# A nanobody at a tyrosine-bearing loop of a phosphopantetheinyl transferase

A tyrosine on a loop of the target, together with a phenylalanine from a second loop, offers a nanobody an aromatic patch bordered by polar and charged side chains. The target is a 4'-phosphopantetheinyl transferase domain-containing protein from Bacteroidota. Nothing here was measured: all structures and effects on binding are computed.

Target sequence: MPLIKEWESDPFSLAAIWKIDEPESFFTEQIGIVSDIKNDKRRMERQAGRFLLKHLKNDFPLLDIAPDASDKPRIPNNNYFFSISHSFPYVAAVVSPYAEAGIDIQCYHPRILKLQHKYLSEQEQQFTQNDSQLTTLAWCAKEAAYKWQGKRGVEFIDHLPILSWGNENEKTHITINLELTNPKWLLNLEGFINESFALSIVHNTTENFNLSIT

Starting nanobody: DVQLVESGGGSVQAGGSLRLSCAASGKILSNYVMGWFRQAPGKEREGVAAGQAGSDKTYYADSVKGRFTVSLDNAENTVYLQMNSLKPEDTALYYCAAFRGPRWYGRPGRNPDYWGQGTQVTVSS

Computed backbone of the complex, before any changes:
């Protein structure tokens, strides 16, 4: 089935995973927007991602998407927060009216484990133990956190350290300390693994320590 | 220390209307997004509608948009959910919740700070 999973990840936050099985024309007709991306696979992923936003929320204003000052795509006036990720043939998205969003999906590939030293410290590698699926999930968690915070110039080892890793009821719970901002954030993420991909989504965010005093 | 108490649930035939109320024990409406959630038997809890005092921003799930209206009475510290054109699919336990709205540099309100105990709505065909 094309729809792999659909759930409410946080209050009012709707998320889904879609396996692309349709021709590009299906997605383009559903969203009413054409794309001039030259690469066929990348264009399909763009159109499927836009479709998935409309699937999650019928009134999602695709034409209002515009970059903010850090080039993060946003809906003006905070009408919706959203995040999209694709790893062909999969696309994942989350939409929320109230909560900042970050999601990442990644099909397994030997390159991800081979390059883990670029995004995981040796300490963090103790959580994943050179396991290809767990390392892919750690990559997804850092990508989801990166998308959530939205600024450029982020170093995954230095600015997005994984602080905890645990399993509960077929889900992985991960925390990442966002070291780049003031106030600093402790991000809670949910992780999911199957035979085909890993996925992580920002869930239940906590402000670190600089609470407003007024 | 804030308590949310829902009322107004009951049984109604399809096409009918009900109005739910959520009374808060503290003055929280102006500082929080107030939300309505529901849980049908065998299903996960889902967000239905939300609003905030002093803001025109409202949220409705696609399944209820046009039929349900959220409103807030700040003077009475009460949130309402007007449910019109009810369908059997609307049968659920309805909960009121309060949470801080999203803030990029502040405390995010992704998890509700307070939940009510729920009120049952049953819509018969």

Numbering runs sequentially along each chain and follows no antibody scheme. Each variant makes two changes to the incumbent, the best nanobody so far.

## Asparagine in place of Ala50, valine in place of Pro102

The binder's Ala50, in CDR2, rests against the target's Phe12 and Tyr98, while Pro102 in CDR3 grazes Tyr98. The variant scores far below the starting design and cannot be placed reliably. A polar amide may fit poorly against the rings, or the loop may need proline's rigidity.

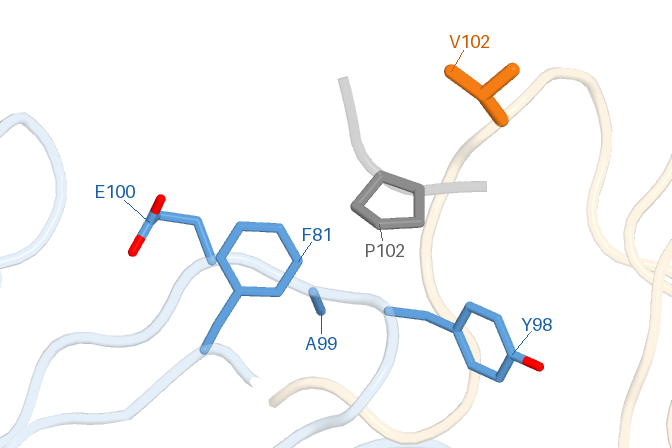
Valine in place of Pro102, overlaid on the earlier pose near target Tyr98 and Ala99, with the old side chain gray, the new one orange and target residues blue. Each close-up shows one of several predicted models, with close polar atoms joined by dashes; the description keeps to bonds found in a majority of the models.

## Asparagine in place of Gly106, lysine in place of Arg107

In CDR3, Gly106 has no lasting contact and Arg107 only brushes the target's Trp185. The changes are predicted to be harmless, with no gain. Both new residues skim Trp185, and the lysine also reaches target Glu207, apparently too lightly to matter.

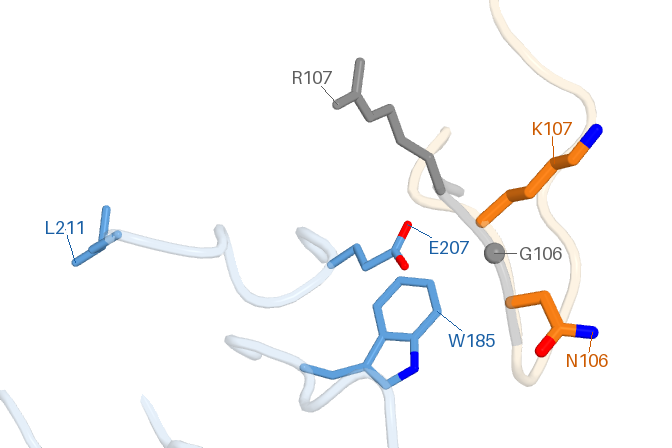
Asparagine 106 and lysine 107 near target Trp185 and Glu207.

## Isoleucine in place of Val33, threonine in place of Gly35

Val33 of CDR1 leans on the target's Tyr98, and Gly35 lies just within reach of its Phe12. This pair is predicted to be very harmful, leaving the binding mode uncertain. Both changes add bulk where there may be little room.

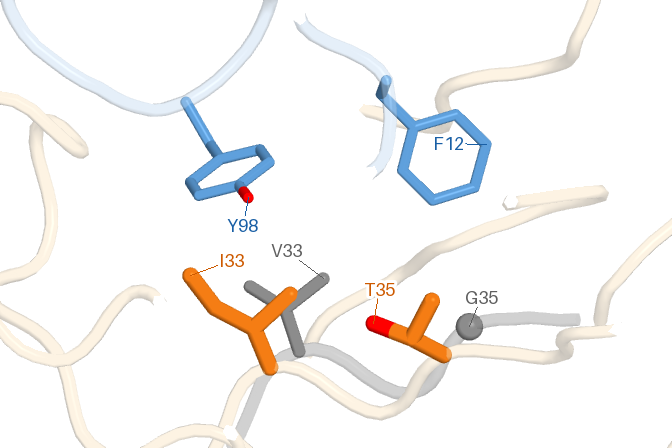
Isoleucine 33 and threonine 35 with target Phe12 and Tyr98.

## Isoleucine in place of Thr58, arginine in place of Gly101

Thr58 of CDR2 grazes the target's Tyr98, and Gly101 of CDR3 makes no consistent contact. The variant scores far below the incumbent, with no dependable pose. Such sparse contacts do not explain the loss, though the glycine may help shape its loop.

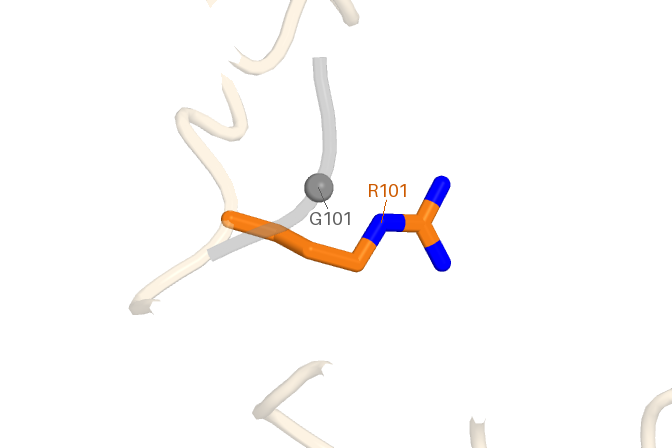
Arginine in place of Gly101, overlaid on the earlier pose, with no target residue close enough to draw.

## Tyrosine in place of Phe99, alanine in place of Arg110

In CDR3, Phe99 sits against the target's Phe12 and Tyr98. Arg110 touches target Ala99, forms a salt bridge with Asp10 and hydrogen-bonds to the backbone of Glu100 and Val202. The changes are predicted to be strongly harmful, and no convincing complex emerges. Alanine cannot make those polar bonds, and the tyrosine's hydroxyl may also intrude on the aromatic patch.

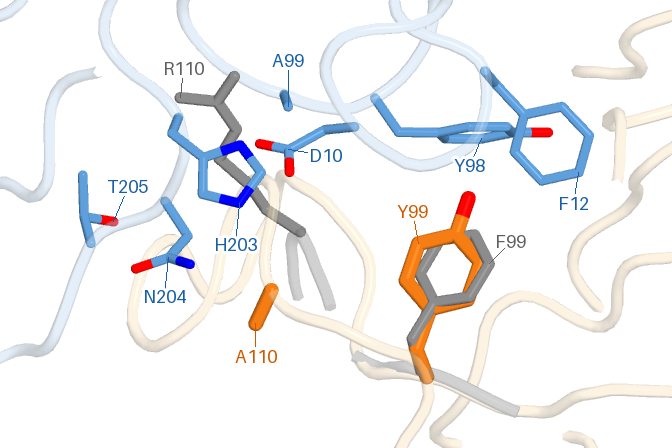
Tyrosine 99 and alanine 110 with target Asp10, Phe12 and Tyr98.

## Arginine in place of Tyr105, serine in place of Arg107

Both CDR3 residues make glancing contacts, Tyr105 with the target's Lys151, Asn182 and Pro183, and Arg107 with its Trp185. The variant scores above the incumbent and replaces it, so both changes carry forward.

Arg105 lies against the target's Asn78 and hydrogen-bonds to it, despite the like charge of target Arg74 nearby. Ser107 makes a backbone hydrogen bond with target Glu100, and the binder's Pro108 settles onto target Trp148. The gain probably reflects a better-seated loop.

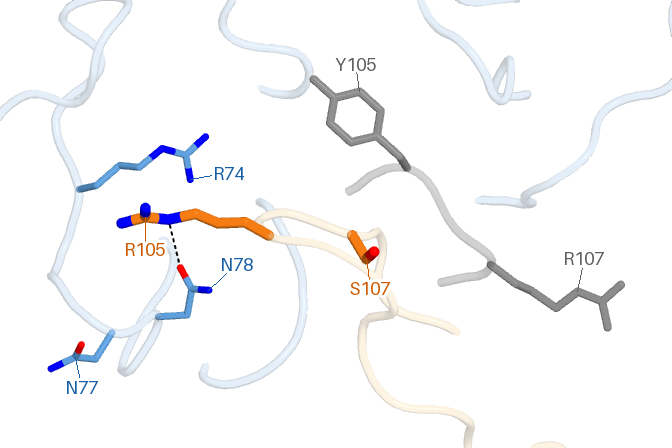
Arginine 105 and serine 107, with the old binder overlaid on the new pose, near target Arg74 and Asn78.

## Histidine in place of Lys57, serine in place of Asn111

The binder's Lys57, in CDR2, hydrogen-bonds to the backbone of target Asn78 and Pro97 and lies along Pro97 and Tyr98. Asn111 in CDR3 hydrogen-bonds to target Asn204. The pair scores far below the incumbent.

His57 touches target Asn79 and Tyr98, with a backbone hydrogen bond to the latter, but loses both of the lysine's bonds. Ser111 merely grazes target Pro11, while the binder's Trp104 and Arg105 lose their hold on target Trp185 and Asn78, respectively. The shorter side chains probably cannot reach the original partners.

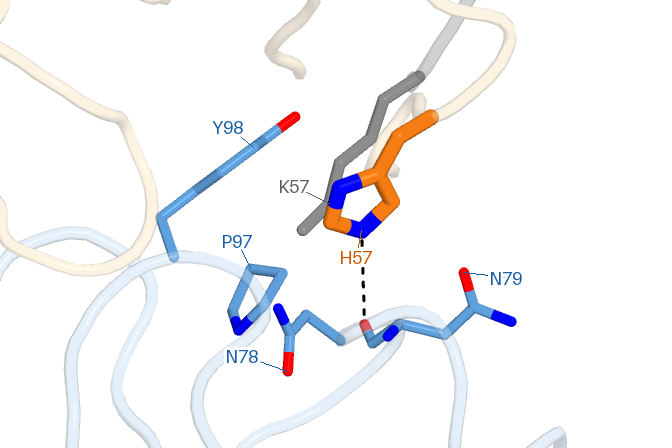
Histidine in place of binder Lys57, beside target Asn78, Asn79, Pro97 and Tyr98.

## Aspartate in place of Gly51, threonine in place of Phe99

Gly51 of CDR2 brushes the target's Tyr98, and Phe99 meets both rings of the patch. These changes are predicted to be very harmful, and the pose becomes unreliable. They plausibly put a charge beside a nonpolar surface while removing a ring that covered it.

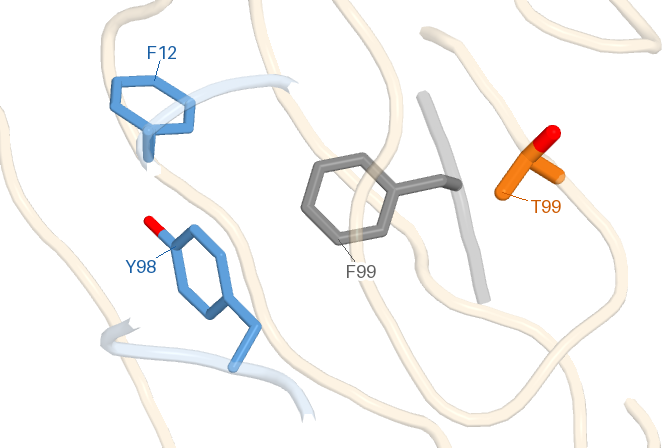
Threonine in place of Phe99, with target Phe12 and Tyr98.

## Tyrosine in place of Val33, histidine in place of Tyr59

Val33 touches the target's Tyr98, while Tyr59 of CDR2 spans target Phe12, Lys57, Pro97 and Tyr98. The variant scores far below the incumbent and finds no settled position. Crowding at 33 would fit the earlier isoleucine result, but histidine may also fill the space at 59 poorly.

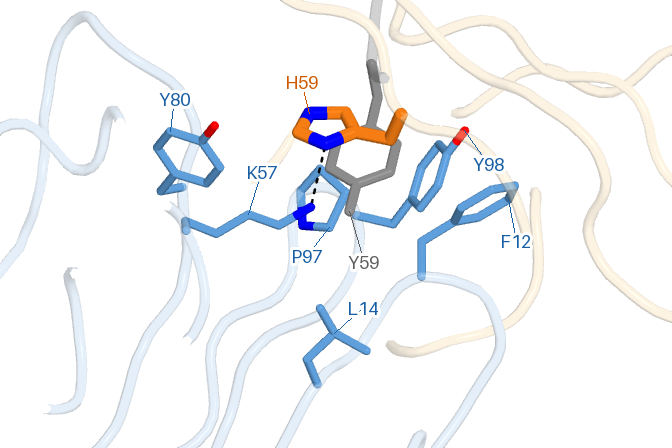
Histidine in place of Tyr59, among target Phe12, Lys57, Pro97 and Tyr98.

## Tyrosine in place of Pro112, isoleucine in place of Asp113

Near the end of CDR3, Pro112 rests on the target's Pro11, and Asp113 has no stable partner. The changes are predicted to be helpful, and this variant becomes the incumbent.

The pose shifts. Tyr112 lies on target Thr206, while Ile113 contacts target Pro11, Thr205 and Glu207 and forms a backbone hydrogen bond with Asn208. The binder gives up Arg105's packing against Asn78, Ser107's bond to Glu100 and Pro108's contact with Trp148. Trading an idle charge for a nonpolar side chain along this target strand may outweigh those losses, although neither change is tested alone.

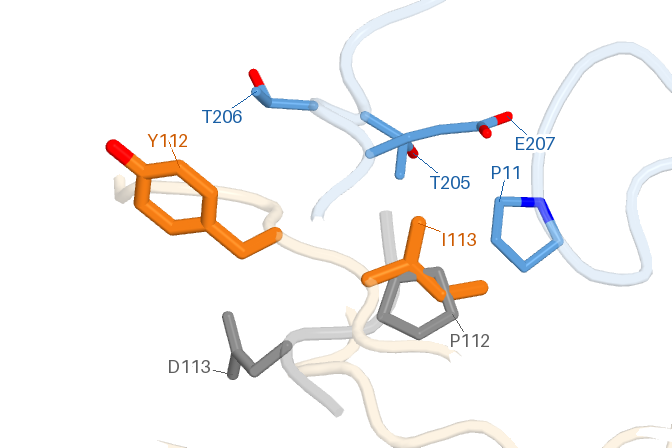
Tyrosine 112 and isoleucine 113 with target Pro11, Thr205, Thr206 and Glu207.

## Arginine in place of Lys57, threonine in place of Phe99

The binder's Lys57 still bonds to the backbone of target Asn78 and Pro97, and Phe99 now covers target Pro11 as well as Phe12 and Tyr98. The variant scores far below the incumbent, without a trustworthy pose. Threonine at 99 appears in an earlier large loss too, which casts suspicion on the missing ring without clearing the arginine.

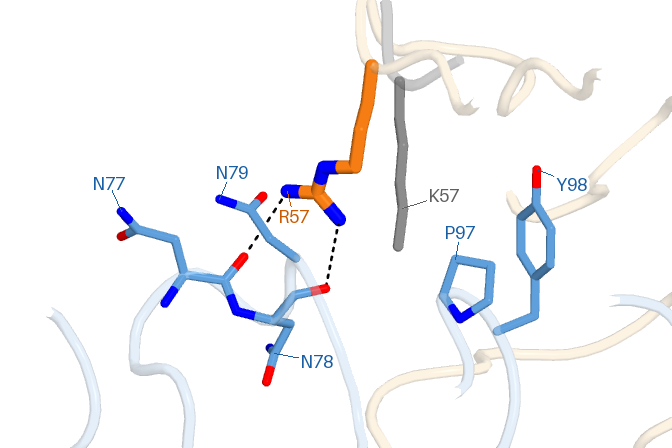
Arginine in place of binder Lys57, near target Asn78, Pro97 and Tyr98.

## Lysine in place of Arg105, phenylalanine in place of Tyr112

Arg105 sits near the target's like-charged Arg74, and Tyr112 lies on its Thr206. The pair is predicted to be harmless but brings no advance. Lys105 has no persistent contact and Phe112 stays on Thr206, suggesting that the tyrosine's hydroxyl is dispensable.

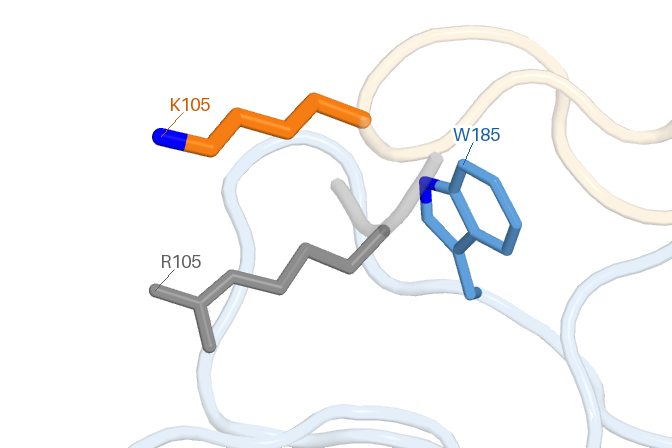
Lysine in place of Arg105, with the old binder overlaid on the new pose, near target Trp185.

## Lysine in place of Tyr59, aspartate in place of Arg105

Tyr59 lies between the aromatic patch and the target's Lys57, while Arg105 neighbors target Arg74. The changes are predicted to be severely harmful, and the complex is poorly defined. A lysine at 59 might repel the target's lysine, though the aspartate could contribute.

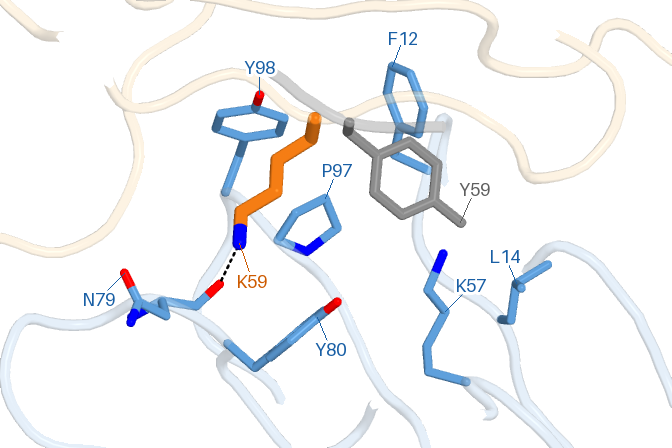
Lysine in place of Tyr59, among target Phe12, Lys57 and Tyr98.

## Phenylalanine in place of Ser107 and of Tyr112

Ser107 skims the target's Trp185, and Tyr112 rests on its Thr206. This variant scores below the incumbent. Phe107 gains no firmer hold on Trp185, and Phe112 leaves Thr206 to graze target Asn208, although Arg105 gains a hydrogen bond to the backbone of target Gln149. Since Phe112 was tolerated earlier, a ring at 107 may be unsettling the loop.

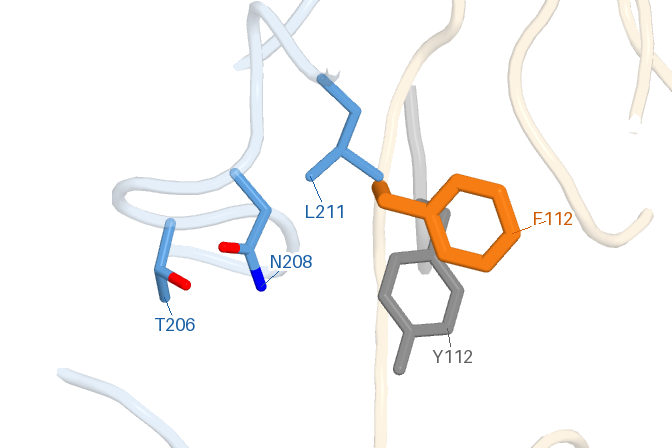
Phenylalanine in place of Tyr112, near target Thr206 and Asn208.

## Glutamate in place of Tyr59, asparagine in place of Tyr112

Tyr59 contacts the target's Phe12, Lys57, Pro97 and Tyr98, and Tyr112 its Thr206. The variant scores about level with the incumbent, which stays.

In a shifted pose, Glu59 keeps the contacts with Phe12, Pro97 and Tyr98 and forms a salt bridge with target Lys57, perhaps compensating for the lost ring. Asn112 lies against target Thr205, and Arg105 moves from target Arg74 onto Trp185.

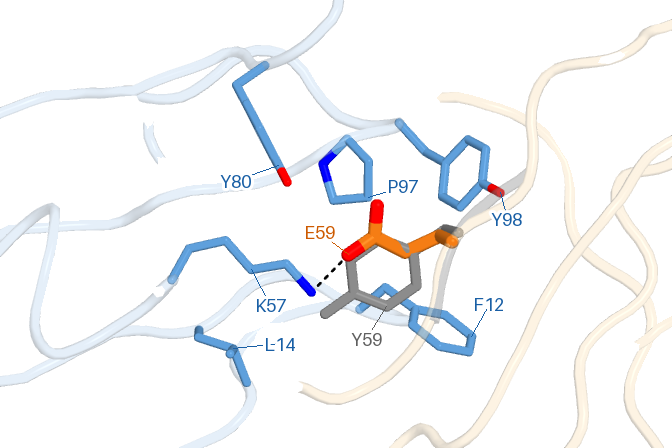
Glutamate in place of Tyr59, with target Phe12, Lys57, Pro97 and Tyr98.

## Glutamine in place of Gly35, asparagine in place of Tyr59

Gly35 is at the edge of the target's Phe12, a ring that Tyr59 also touches. The pair is predicted to be very harmful, and placement is uncertain. Glutamine may be too large at 35, while asparagine offers neither tyrosine's surface nor glutamate's charge.

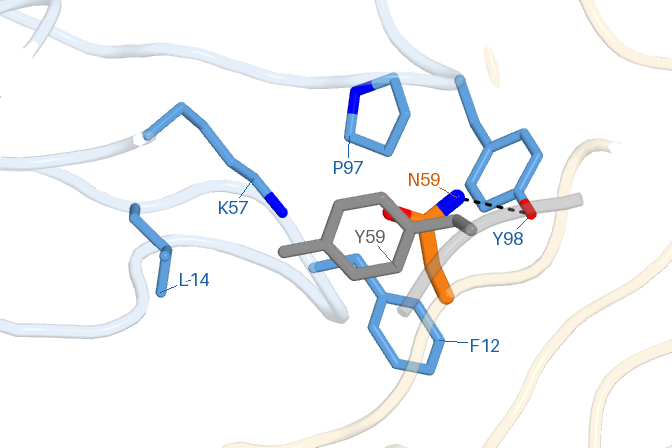
Asparagine in place of Tyr59, near target Phe12, Lys57 and Tyr98.

## Serine in place of Pro108, asparagine in place of Tyr112

Pro108 of CDR3 brushes the target's Pro183 and Trp185, while Tyr112 covers its Thr206. The changes are predicted to be neutral and are not kept. Ser108 grazes target Leu186, Asn112 lightly meets Thr206 and Asn208, and Arg105 again leaves Arg74 for Trp185. Position 112 seems not to need a ring.

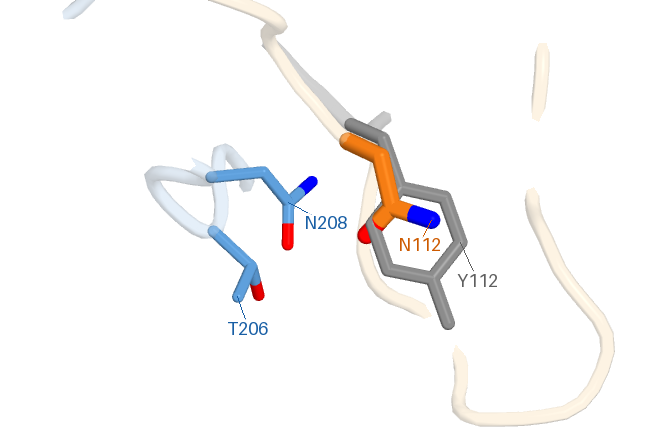
Asparagine in place of Tyr112, beside target Thr206 and Asn208.

## Threonine in place of Ser107, isoleucine in place of Gly109

Both CDR3 residues lie at the fringe of the target's Trp185. The variant scores about the same as the incumbent, which is retained. Thr107 still skims Trp185, Ile109 brushes target Leu186 and Asn204, and the binder's Asn111 gains contact with target Thr205. These contacts seem too peripheral to help.

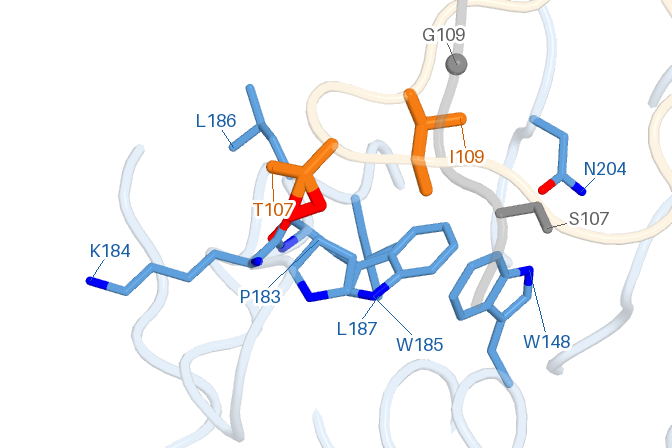
Threonine 107 and isoleucine 109, with the old binder overlaid on the new pose, near target Trp185, Leu186 and Asn204.

## The best design and what the target wants

The best design carries Arg105, Ser107, Tyr112 and Ile113. It scores far above the start, with a confidently modelled interface.

Final nanobody: DVQLVESGGGSVQAGGSLRLSCAASGKILSNYVMGWFRQAPGKEREGVAAGQAGSDKTYYADSVKGRFTVSLDNAENTVYLQMNSLKPEDTALYYCAAFRGPRWRGSPGRNYIYWGQGTQVTVSS

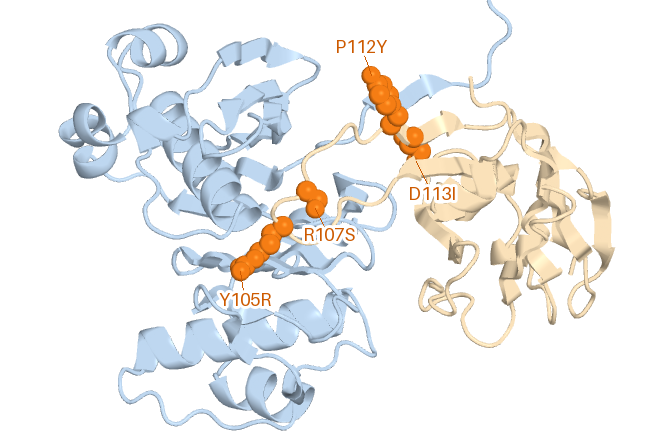
The final complex, with the target pale blue, the binder pale orange and the side chains that differ from the start as orange spheres.

Because all changes came in pairs, single-position preferences are inferences. The predictions favor a close fit around the target's Phe12 and Tyr98, with small binder residues at 33, 35, 50 and 51, phenylalanine at 99 and proline at 102. Binder position 59 suits tyrosine, or glutamate paired with the target's Lys57. At the rim, the binder's Lys57 bonds to the target backbone, while framework Asp62 and Lys65, never varied, form salt bridges with target Lys57 and Asp59.

The predictions also favor laying the end of CDR3 along target residues 204 to 208, with Asn111 supplying hydrogen bonds and a nonpolar isoleucine at 113. Binder positions 105, 108, 109 and 112 allow some variety. The changes to avoid are added bulk or buried charge against the aromatic patch, loss of the ring at 99, lysine at 59 and, more tentatively, a large ring at 107.